# A minibinder against a Pasteurellaceae effector binding domain

The target is an integron-associated effector binding protein domain-containing protein from Pasteurellaceae, possibly just one domain of it. All structures and binding outcomes here come from computational prediction, not measurement.

Target sequence: MKLYPIITKTFDQTATGEDFQQLWQSVELPENSQCYGVYFNYQDNGNRYEFAIATETPNDNAPIVLDDLTWYEKFSTKVEHLGETWDTICRKGKQGLLRRAFTVDFEQYQPDGRVDVFVSIVAHC

Starting design: HPPPSPSSRRRRRRLIRELRALYREVQALMDELMRRRPDMNANGLYYMFPIIRRAYRRVQRGEATEASLRRAVARARRLIAILRRLLAQ

Here is the predicted structure of the unmutated complex.
């Protein structure tokens, strides 16, 4: 699966809701494409990363390539609960209950307001 | 394909007016939420804005169908309900 960024920004632990709002307000989404929020290029033990608003519609930007999802944990939620879902993921990661790999994590937005969060986990072989 | 019927044109005009009003309300409620709750993680809510904006731009280009208008109105109403609930907390 290839995800083509429309816009990418580097964030760290000082990122605010306003910073993400500005990105989402600036983007033009292509017709009939599923939208993704992609967290990648993690640095500083996950405290610094790149975030891209992406779709499967090809463009001139380098794609983020996901060959398979074998080593992913899926968290299904709704747009209004996405923040709480990420709080749960982060808490489980810090507690050792979720072995996060910090490769590429992503949000897959559904047409009906559902969101699936895919979190990379440590491969077991 | 056949031209839209008079009743279909009336339904489309009503949906267009409604979407325009809802789009303005979404913008206002999003701005209010960010002013009152700047530390809230609202990424899922931010995503809905470009979806509604895309539907509104289809209206401006004359490309909106009745089906696409109904979907856009429903999404905008859902977002407004969520925003109002969050602002009431």
């Amino acid at each position: 699966m290839k995800l083509y960024p429309i816009i990418t920004k580097t964030f760290d632990q000082t990122a605010t809701g306003e910073d993400f709002q500005q990105l989402w307000q600036s983007v033009e989404l292509p017709e009939n494409s599923q939208c993704y929020g992609v967290y990648f290029n993690y640095q500083d033990n996950g405290n610094r990363y790149e975030f891209a608003i992406a779709t499967e519609t090809p463009n001139d930007n380098a794609p983020i390539v996901l060959d398979d999802l074998t080593w992913y944990e899926k968290f299904s939620t709704k747009v209004e609960h996405l923040g709480e879902t990420w709080d749960t993921i982060c808490r489980k990661g810090k507690q050792g209950l979720l072995r996060r790999a910090f490769t590429v994590d992503f949000e897959q937005y559904q047409p009906d307001g559902r969101v699936d969060v895919f979190v990379s986990i440590v491969a077991h072989c | 394909h056949p031209p839209p019927s008079p009743s279909s044109r009336r339904r489309r005009r009503r949906l267009i007016r409604e979407l325009r009003a809802l789009y303005r309300e979404v913008q206002a409620l999003m701005d209010e939420l960010m002013r009152r709750r700047p530390d809230m993680n609202a990424n899922g809510l931010y995503y809905m804005f470009p979806i509604i904006r895309r539907a509104y731009r289809r209206v401006q280009r004359g490309e909106a169908t009745e089906a696409s208008l109904r979907r856009a109105v429903a999404r905008a109403r859902r977002l407004i309900a969520i925003l109002r609930r969050l602002l009431a907390q």

The 89-residue binder meets the target mainly through helix 2. Binder Tyr46 lies against the target helix bearing Gly17, Phe20, Gln21 and Trp24, while binder Tyr47 reaches target Trp24, Cys35 and Tyr109. Further along, a row of arginines faces the target loop from Val27 to Glu31. Helices 1 and 3 make flanking contacts.

## Helix 2 and its flanks

Arg53Asn + Ile82Gln in the binder, compared with the starting design, is predicted to produce looser binding. Arg53 in helix 2 hydrogen-bonds to the backbone of target Gln25 and Val27, and Ile82 in helix 3 rests against target Glu80. This candidate cannot be placed reliably on the target, so neither mutation can be singled out.

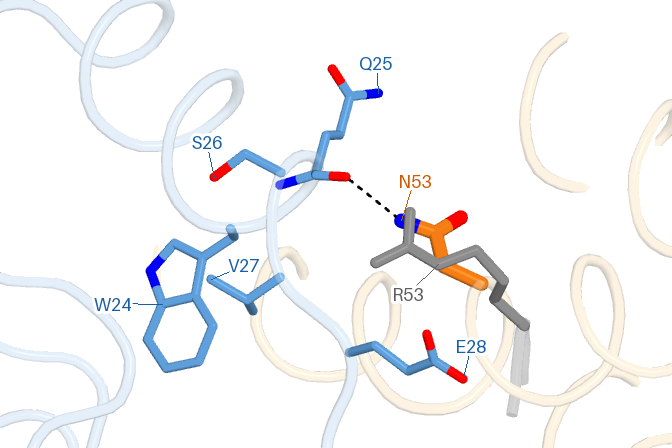
Arg53Asn near target Gln25, Val27 and Glu28, with the old side chain gray, the new one orange and target residues blue. Here and below, any dashes link polar atoms that lie close in one sampled model; the discussion ignores those that don't recur across predictions.

Arg53Val alone is predicted to be a neutral change. Valine cannot make the arginine's side-chain hydrogen bonds and finds no lasting contact. Binder Pro50 and Ile51 also lose their packing on the target loop, while Tyr47 gains target Gln110. Arg53 seems dispensable in this setting, and the starting design stays.

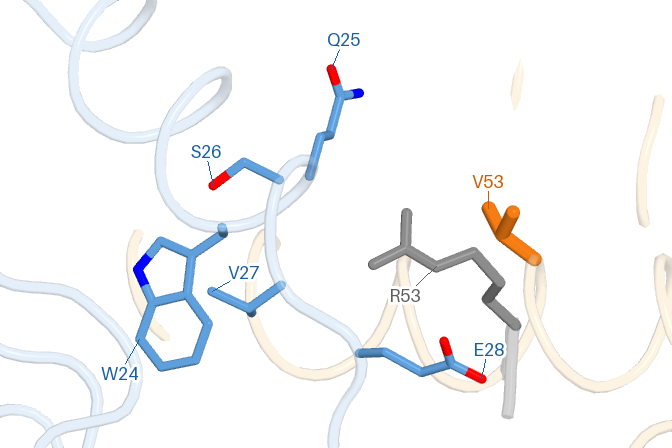
Arg53Val beside target Trp24 through Glu28.

The Tyr47Asn variant is predicted to bind the target worse. A small polar amide replaces the ring that lies against target Trp24, Cys35 and Tyr109, and no dependable pose emerges. This largely hydrophobic patch plausibly needs a broad side chain to cover it.

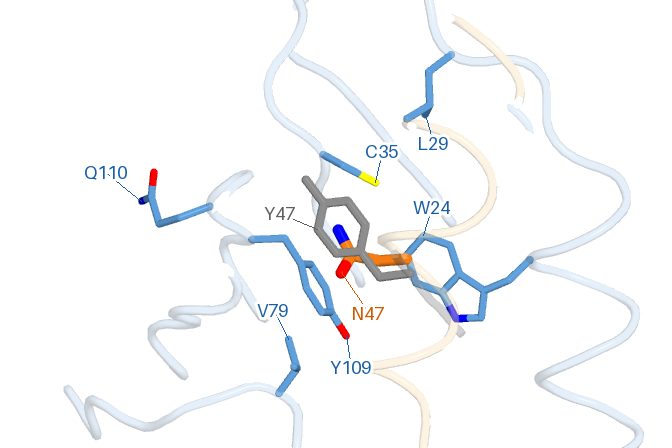
Tyr47Asn among target Trp24, Leu29, Cys35 and Tyr109.

The Arg57Asn variant is expected to bind about equally well. Binder position 57 gives up its salt bridge with target Glu28 and makes no stable contact. Binder Arg61, a turn further along, pairs with Glu28 instead, which may explain the tolerance. The mutation is not kept.

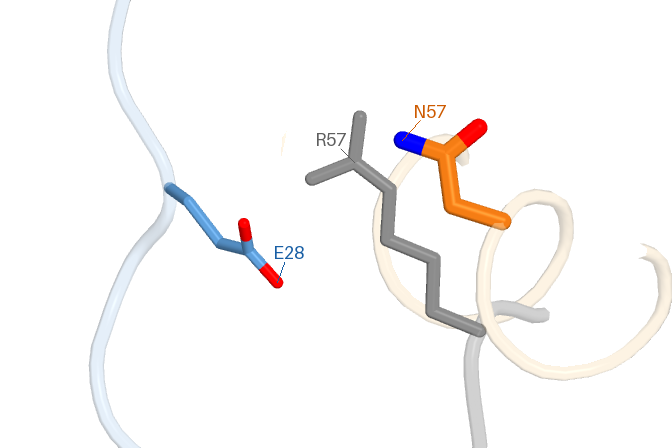
Arg57Asn opposite target Glu28.

Asn43Trp, compared with the best design so far, gives looser predicted binding. Binder Asn43, early in helix 2, touches target Phe20 and hydrogen-bonds to target Tyr39. With tryptophan the complex has no trustworthy arrangement; the large ring may not fit where the compact amide does.

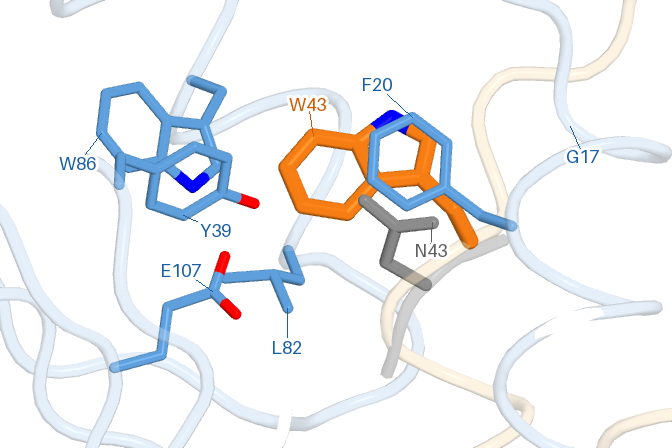
Asn43Trp near target Phe20, Tyr39 and Trp86.

Tyr46Ile + Ile82Lys is modelled as a far worse binder. The pair removes the ring that lies along the target helix and hydrogen-bonds to its Gly17 backbone, and puts a charge where binder Ile82 meets target Glu80. The binding geometry is too uncertain to show which matters more.

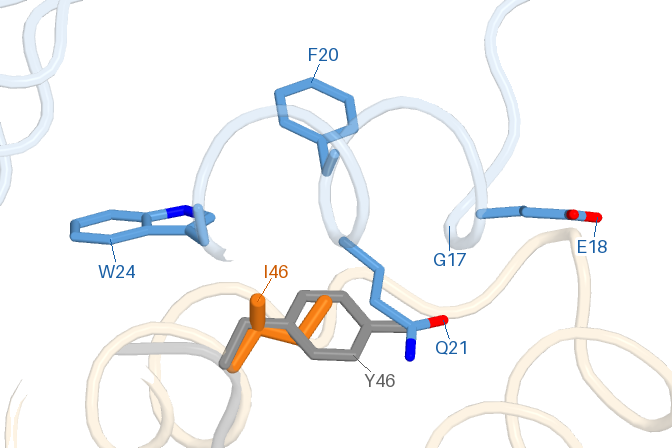
Tyr46Ile beside target Gly17, Phe20, Gln21 and Trp24.

The Tyr46Phe + Ser68Gln variant is predicted to bind the target far better, and becomes the best design so far. Phe46 keeps the packing on target Gly17, Phe20, Gln21 and Trp24 but lacks the hydroxyl that bonds to Gly17. Binder Asp31 gains a hydrogen bond to target Gln21, while Met48 and Arg75 lose contacts. Position 68 in helix 3 has no persistent target contact either way. The ring may seat better without a hydroxyl to accommodate, although the two mutations are not separated.

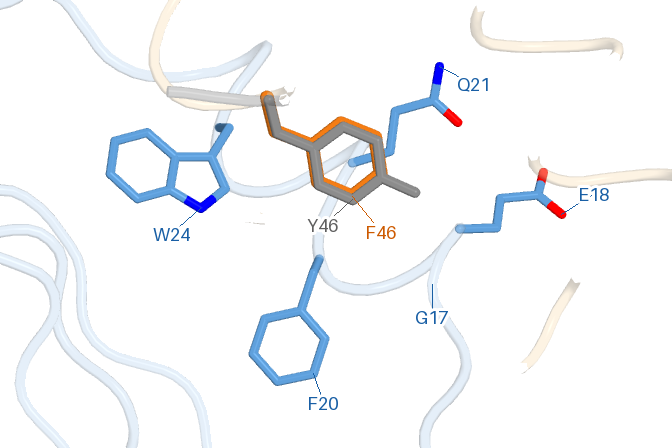
Tyr46Phe against target Gly17, Phe20, Gln21 and Trp24.

## The acidic loop and the aromatic patch

The Arg54Gln variant is expected to bind about as well, and is not adopted. Binder Arg54 hydrogen-bonds to the backbone of target Leu29 and Pro30 and forms a salt bridge with Glu31. Glutamine keeps the Leu29 bond and leans on target Glu28, suggesting that reach and a hydrogen-bond donor can suffice without the charge.

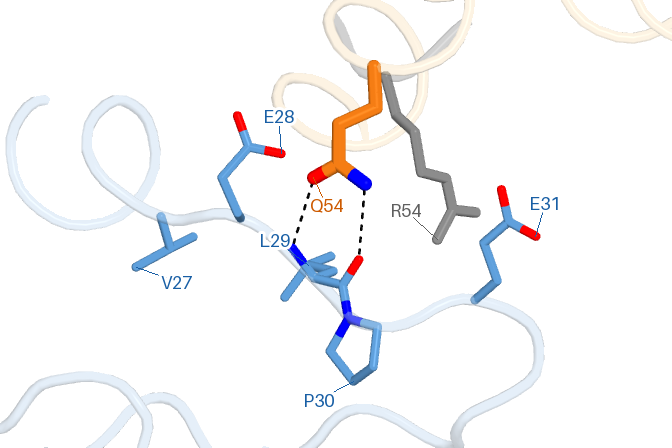
Arg54Gln along target Val27 through Glu31.

Arg54Thr in the binder is predicted to loosen binding relative to the best design so far. Threonine only grazes target Glu28 and Leu29. It appears too short to supply the backbone hydrogen bonding that arginine and glutamine both offer.

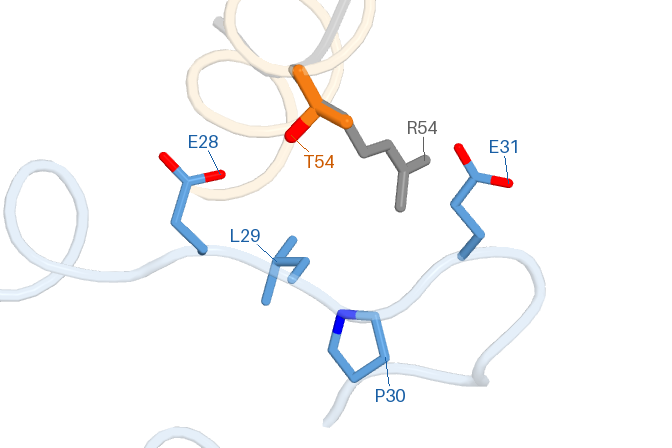
Arg54Thr facing target Glu28 through Glu31.

Tyr47Glu is predicted to be a change much for the worse. Glutamate still touches target Trp24 and Tyr109 but misses Cys35. Binder Phe46 loses target Gly17 and Phe20, and the backbone hydrogen bond between binder Pro38 and target Gly17 disappears. A carboxylate is costly to bury, and here it seems to unsettle neighboring contacts too.

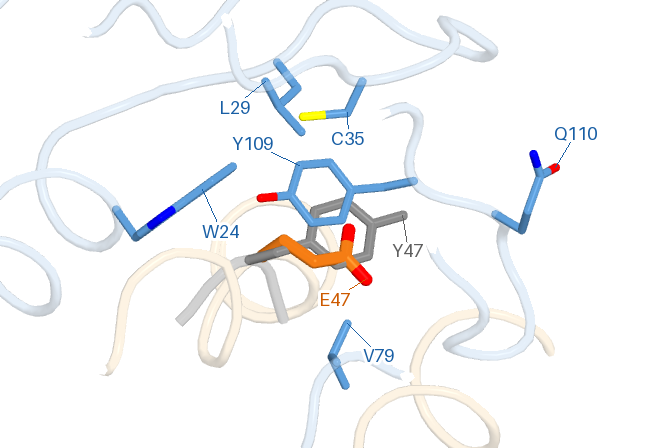
Tyr47Glu near target Trp24, Cys35 and Tyr109.

The Phe46Tyr + Arg58Lys variant is expected to bind far worse. Binder Tyr46 regains its hydrogen bond to target Gly17, and Lys58 preserves the salt bridge with target Glu31. The contacts do not explain the drop. It fits a preference for phenylalanine at 46, though the lysine may contribute.

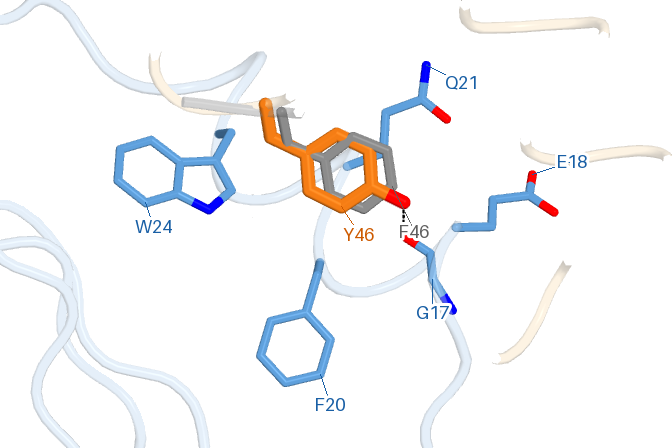
Phe46Tyr beside target Gly17, Phe20, Gln21 and Trp24.

The Phe46Met + Arg53Pro variant is predicted to bind worse. Methionine touches the same target residues as the ring, but is flexible and lacks its flat face. Proline loses the hydrogen bonds to target Gln25 and Val27 and could distort binder helix 2. Either mutation may be responsible.

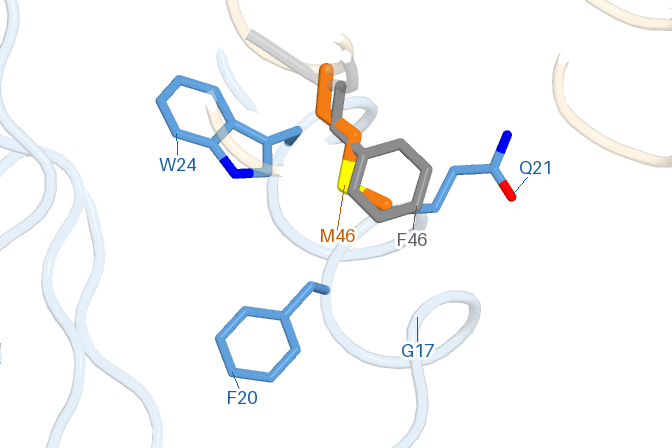
Phe46Met against target Gly17, Phe20, Gln21 and Trp24.

Phe46Ile alone, compared with the best design so far, produces far looser predicted binding. Isoleucine keeps target Phe20, Gln21 and Trp24 but no longer reaches Gly17, and binder Asn41, Asn43 and Leu45 change or lose partners. Hydrophobicity alone seems insufficient: a branched side chain probably cannot cover the surface that glycine leaves open to a ring.

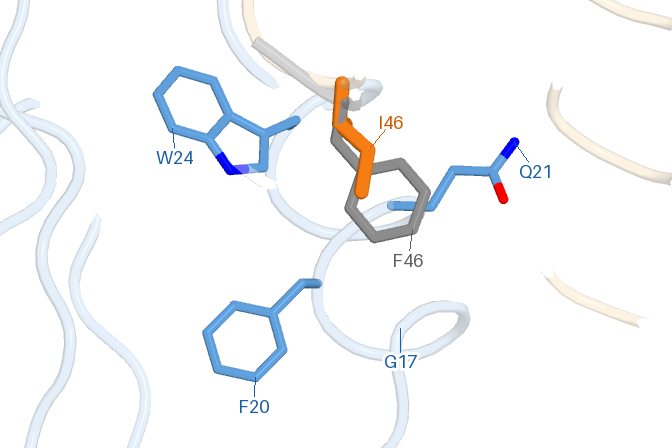
Phe46Ile near target Gly17, Phe20, Gln21 and Trp24.

## Helix 1, the connecting loop and helix 2

Met34Lys is modelled as a far worse binder. Met34 in helix 1 rests on target Gly17, whereas lysine lies against target Glu18 and Gln21 without forming a salt bridge. Binder Asp31 loses its hydrogen bond to Gln21. Nonpolar cover over Gly17 may matter more than a positive charge near Glu18.

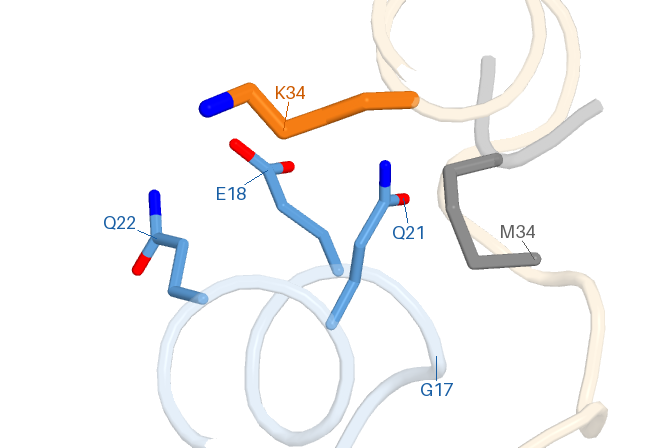
Met34Lys beside target Gly17, Glu18 and Gln21.

The Asn41Tyr + Phe46Ile variant is predicted to bind far worse. Asn41, in the binder loop before helix 2, sits against target Gly83, and Phe46 covers the target helix. No credible pose results. Phe46Ile alone already carries a large predicted penalty, so little can be said about Tyr41.

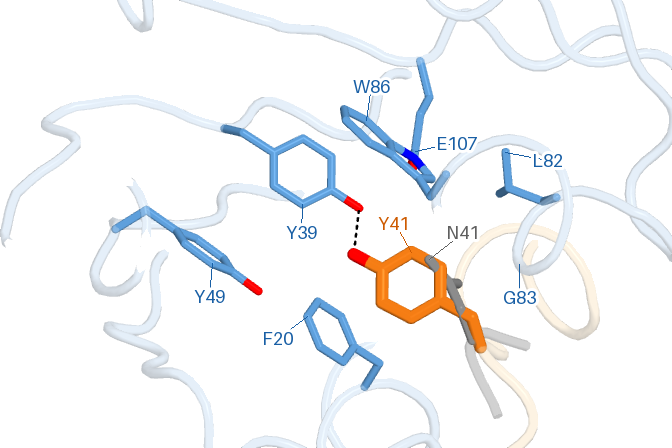
Asn41Tyr near target Tyr39, Leu82, Gly83 and Trp86.

The Phe46Tyr + Arg53Glu variant is expected to bind much worse. Here tyrosine misses target Gly17 altogether, as does binder Met34. Glu53 cannot donate the arginine's hydrogen bonds, settles on no partner, and brings negative charge toward an acidic target loop. Both mutations are plausible causes.

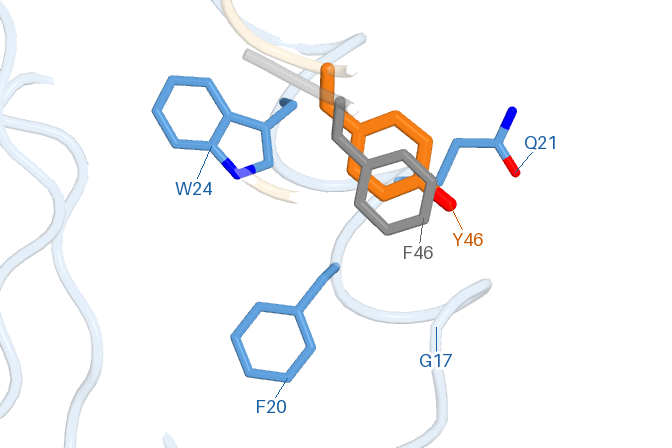
Phe46Tyr near target Gly17, Phe20, Gln21 and Trp24.

Tyr47Phe + Arg54Thr, set against the best design so far, gives looser predicted binding. Binder Phe47 keeps target Trp24, Cys35 and Tyr109 and adds Leu29 and Gln110, while Thr54 again only brushes the target loop. The outcome resembles Arg54Thr alone, so phenylalanine may be tolerated at 47 but offers no evident rescue.

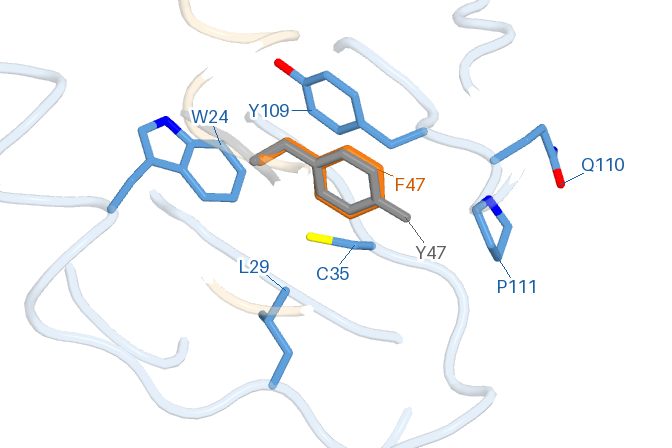
Tyr47Phe among target Trp24, Leu29, Cys35, Tyr109 and Gln110.

Met34Val + Leu69Val is modelled as a better binder, and both mutations are carried forward. Val34 keeps target Gly17 and adds Glu18 and Gln21, while binder Arg78 gains a hydrogen bond to the backbone of target Asp112. Position 69 in helix 3 has no consistent target contact before or after. A compact nonpolar residue may fit the target helix more snugly, but an indirect effect of Val69 cannot be excluded.

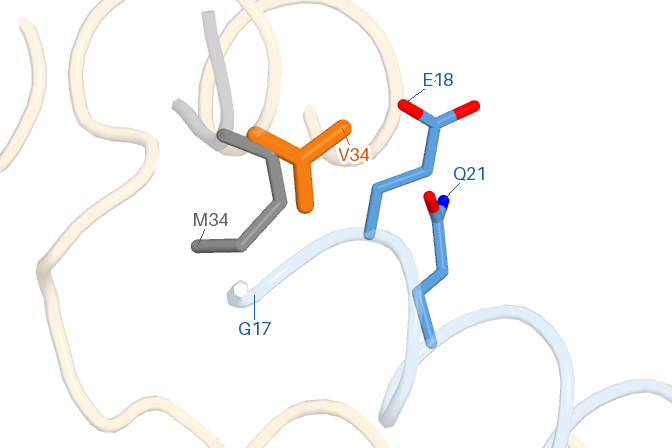
Met34Val against target Gly17, Glu18 and Gln21.

The Met30Leu variant is predicted to bind the target better, and is kept. Both residues, in binder helix 1, only skim target Gln21, so direct contact does not explain the gain. Binder Tyr47 adds packing and a backbone hydrogen bond with target Gln110, and Arg75 regains target Pro111, while Arg78 loses Asp112. Leucine may subtly adjust how the binder's helices sit.

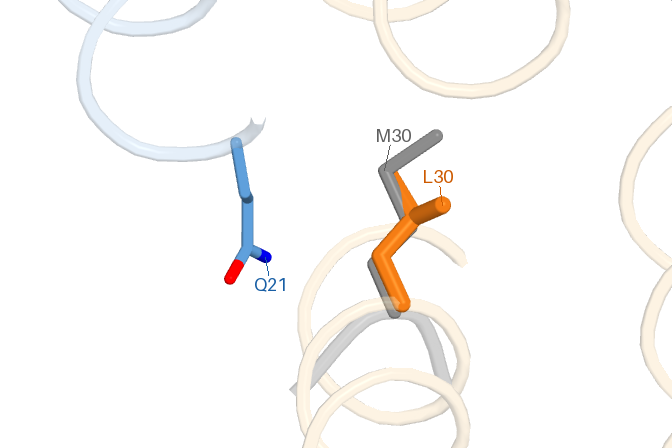
Met30Leu near target Gln21.

## The resulting design

The overall best design carries Met30Leu + Met34Val + Tyr46Phe + Ser68Gln + Leu69Val. Its interface is modelled with confidence, and it is predicted to bind far better than the start.

Final sequence: HPPPSPSSRRRRRRLIRELRALYREVQALLDELVRRRPDMNANGLFYMFPIIRRAYRRVQRGEATEAQVRRAVARARRLIAILRRLLAQ

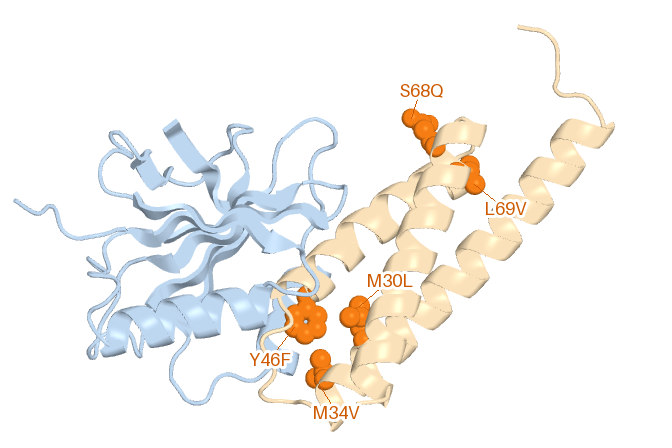
The final complex, with the target pale blue, the binder pale orange and side chains that differ from the start as orange spheres.

## What this target wants

The predictions favor an aromatic pair at the center of binder helix 2. Position 46 does best with phenylalanine, lying across target Gly17, Phe20, Gln21 and Trp24. Isoleucine there is strongly disfavored, and candidates introducing tyrosine or methionine also fare worse, though always alongside another mutation. Position 47 suits tyrosine, and possibly phenylalanine, against target Trp24, Cys35 and Tyr109; asparagine and glutamate are to be avoided.

Around this core, the predictions favor asparagine over bulky tryptophan at binder position 43, a nonpolar residue such as valine rather than lysine at 34, and leucine over methionine at 30. Position 54 calls for a long hydrogen-bond donor, arginine or glutamine rather than threonine, to reach the target backbone at Leu29. Binder Arg53 and Arg57 complement the acidic target loop, but each can be replaced singly in the starting design, by valine and asparagine respectively, with little predicted effect.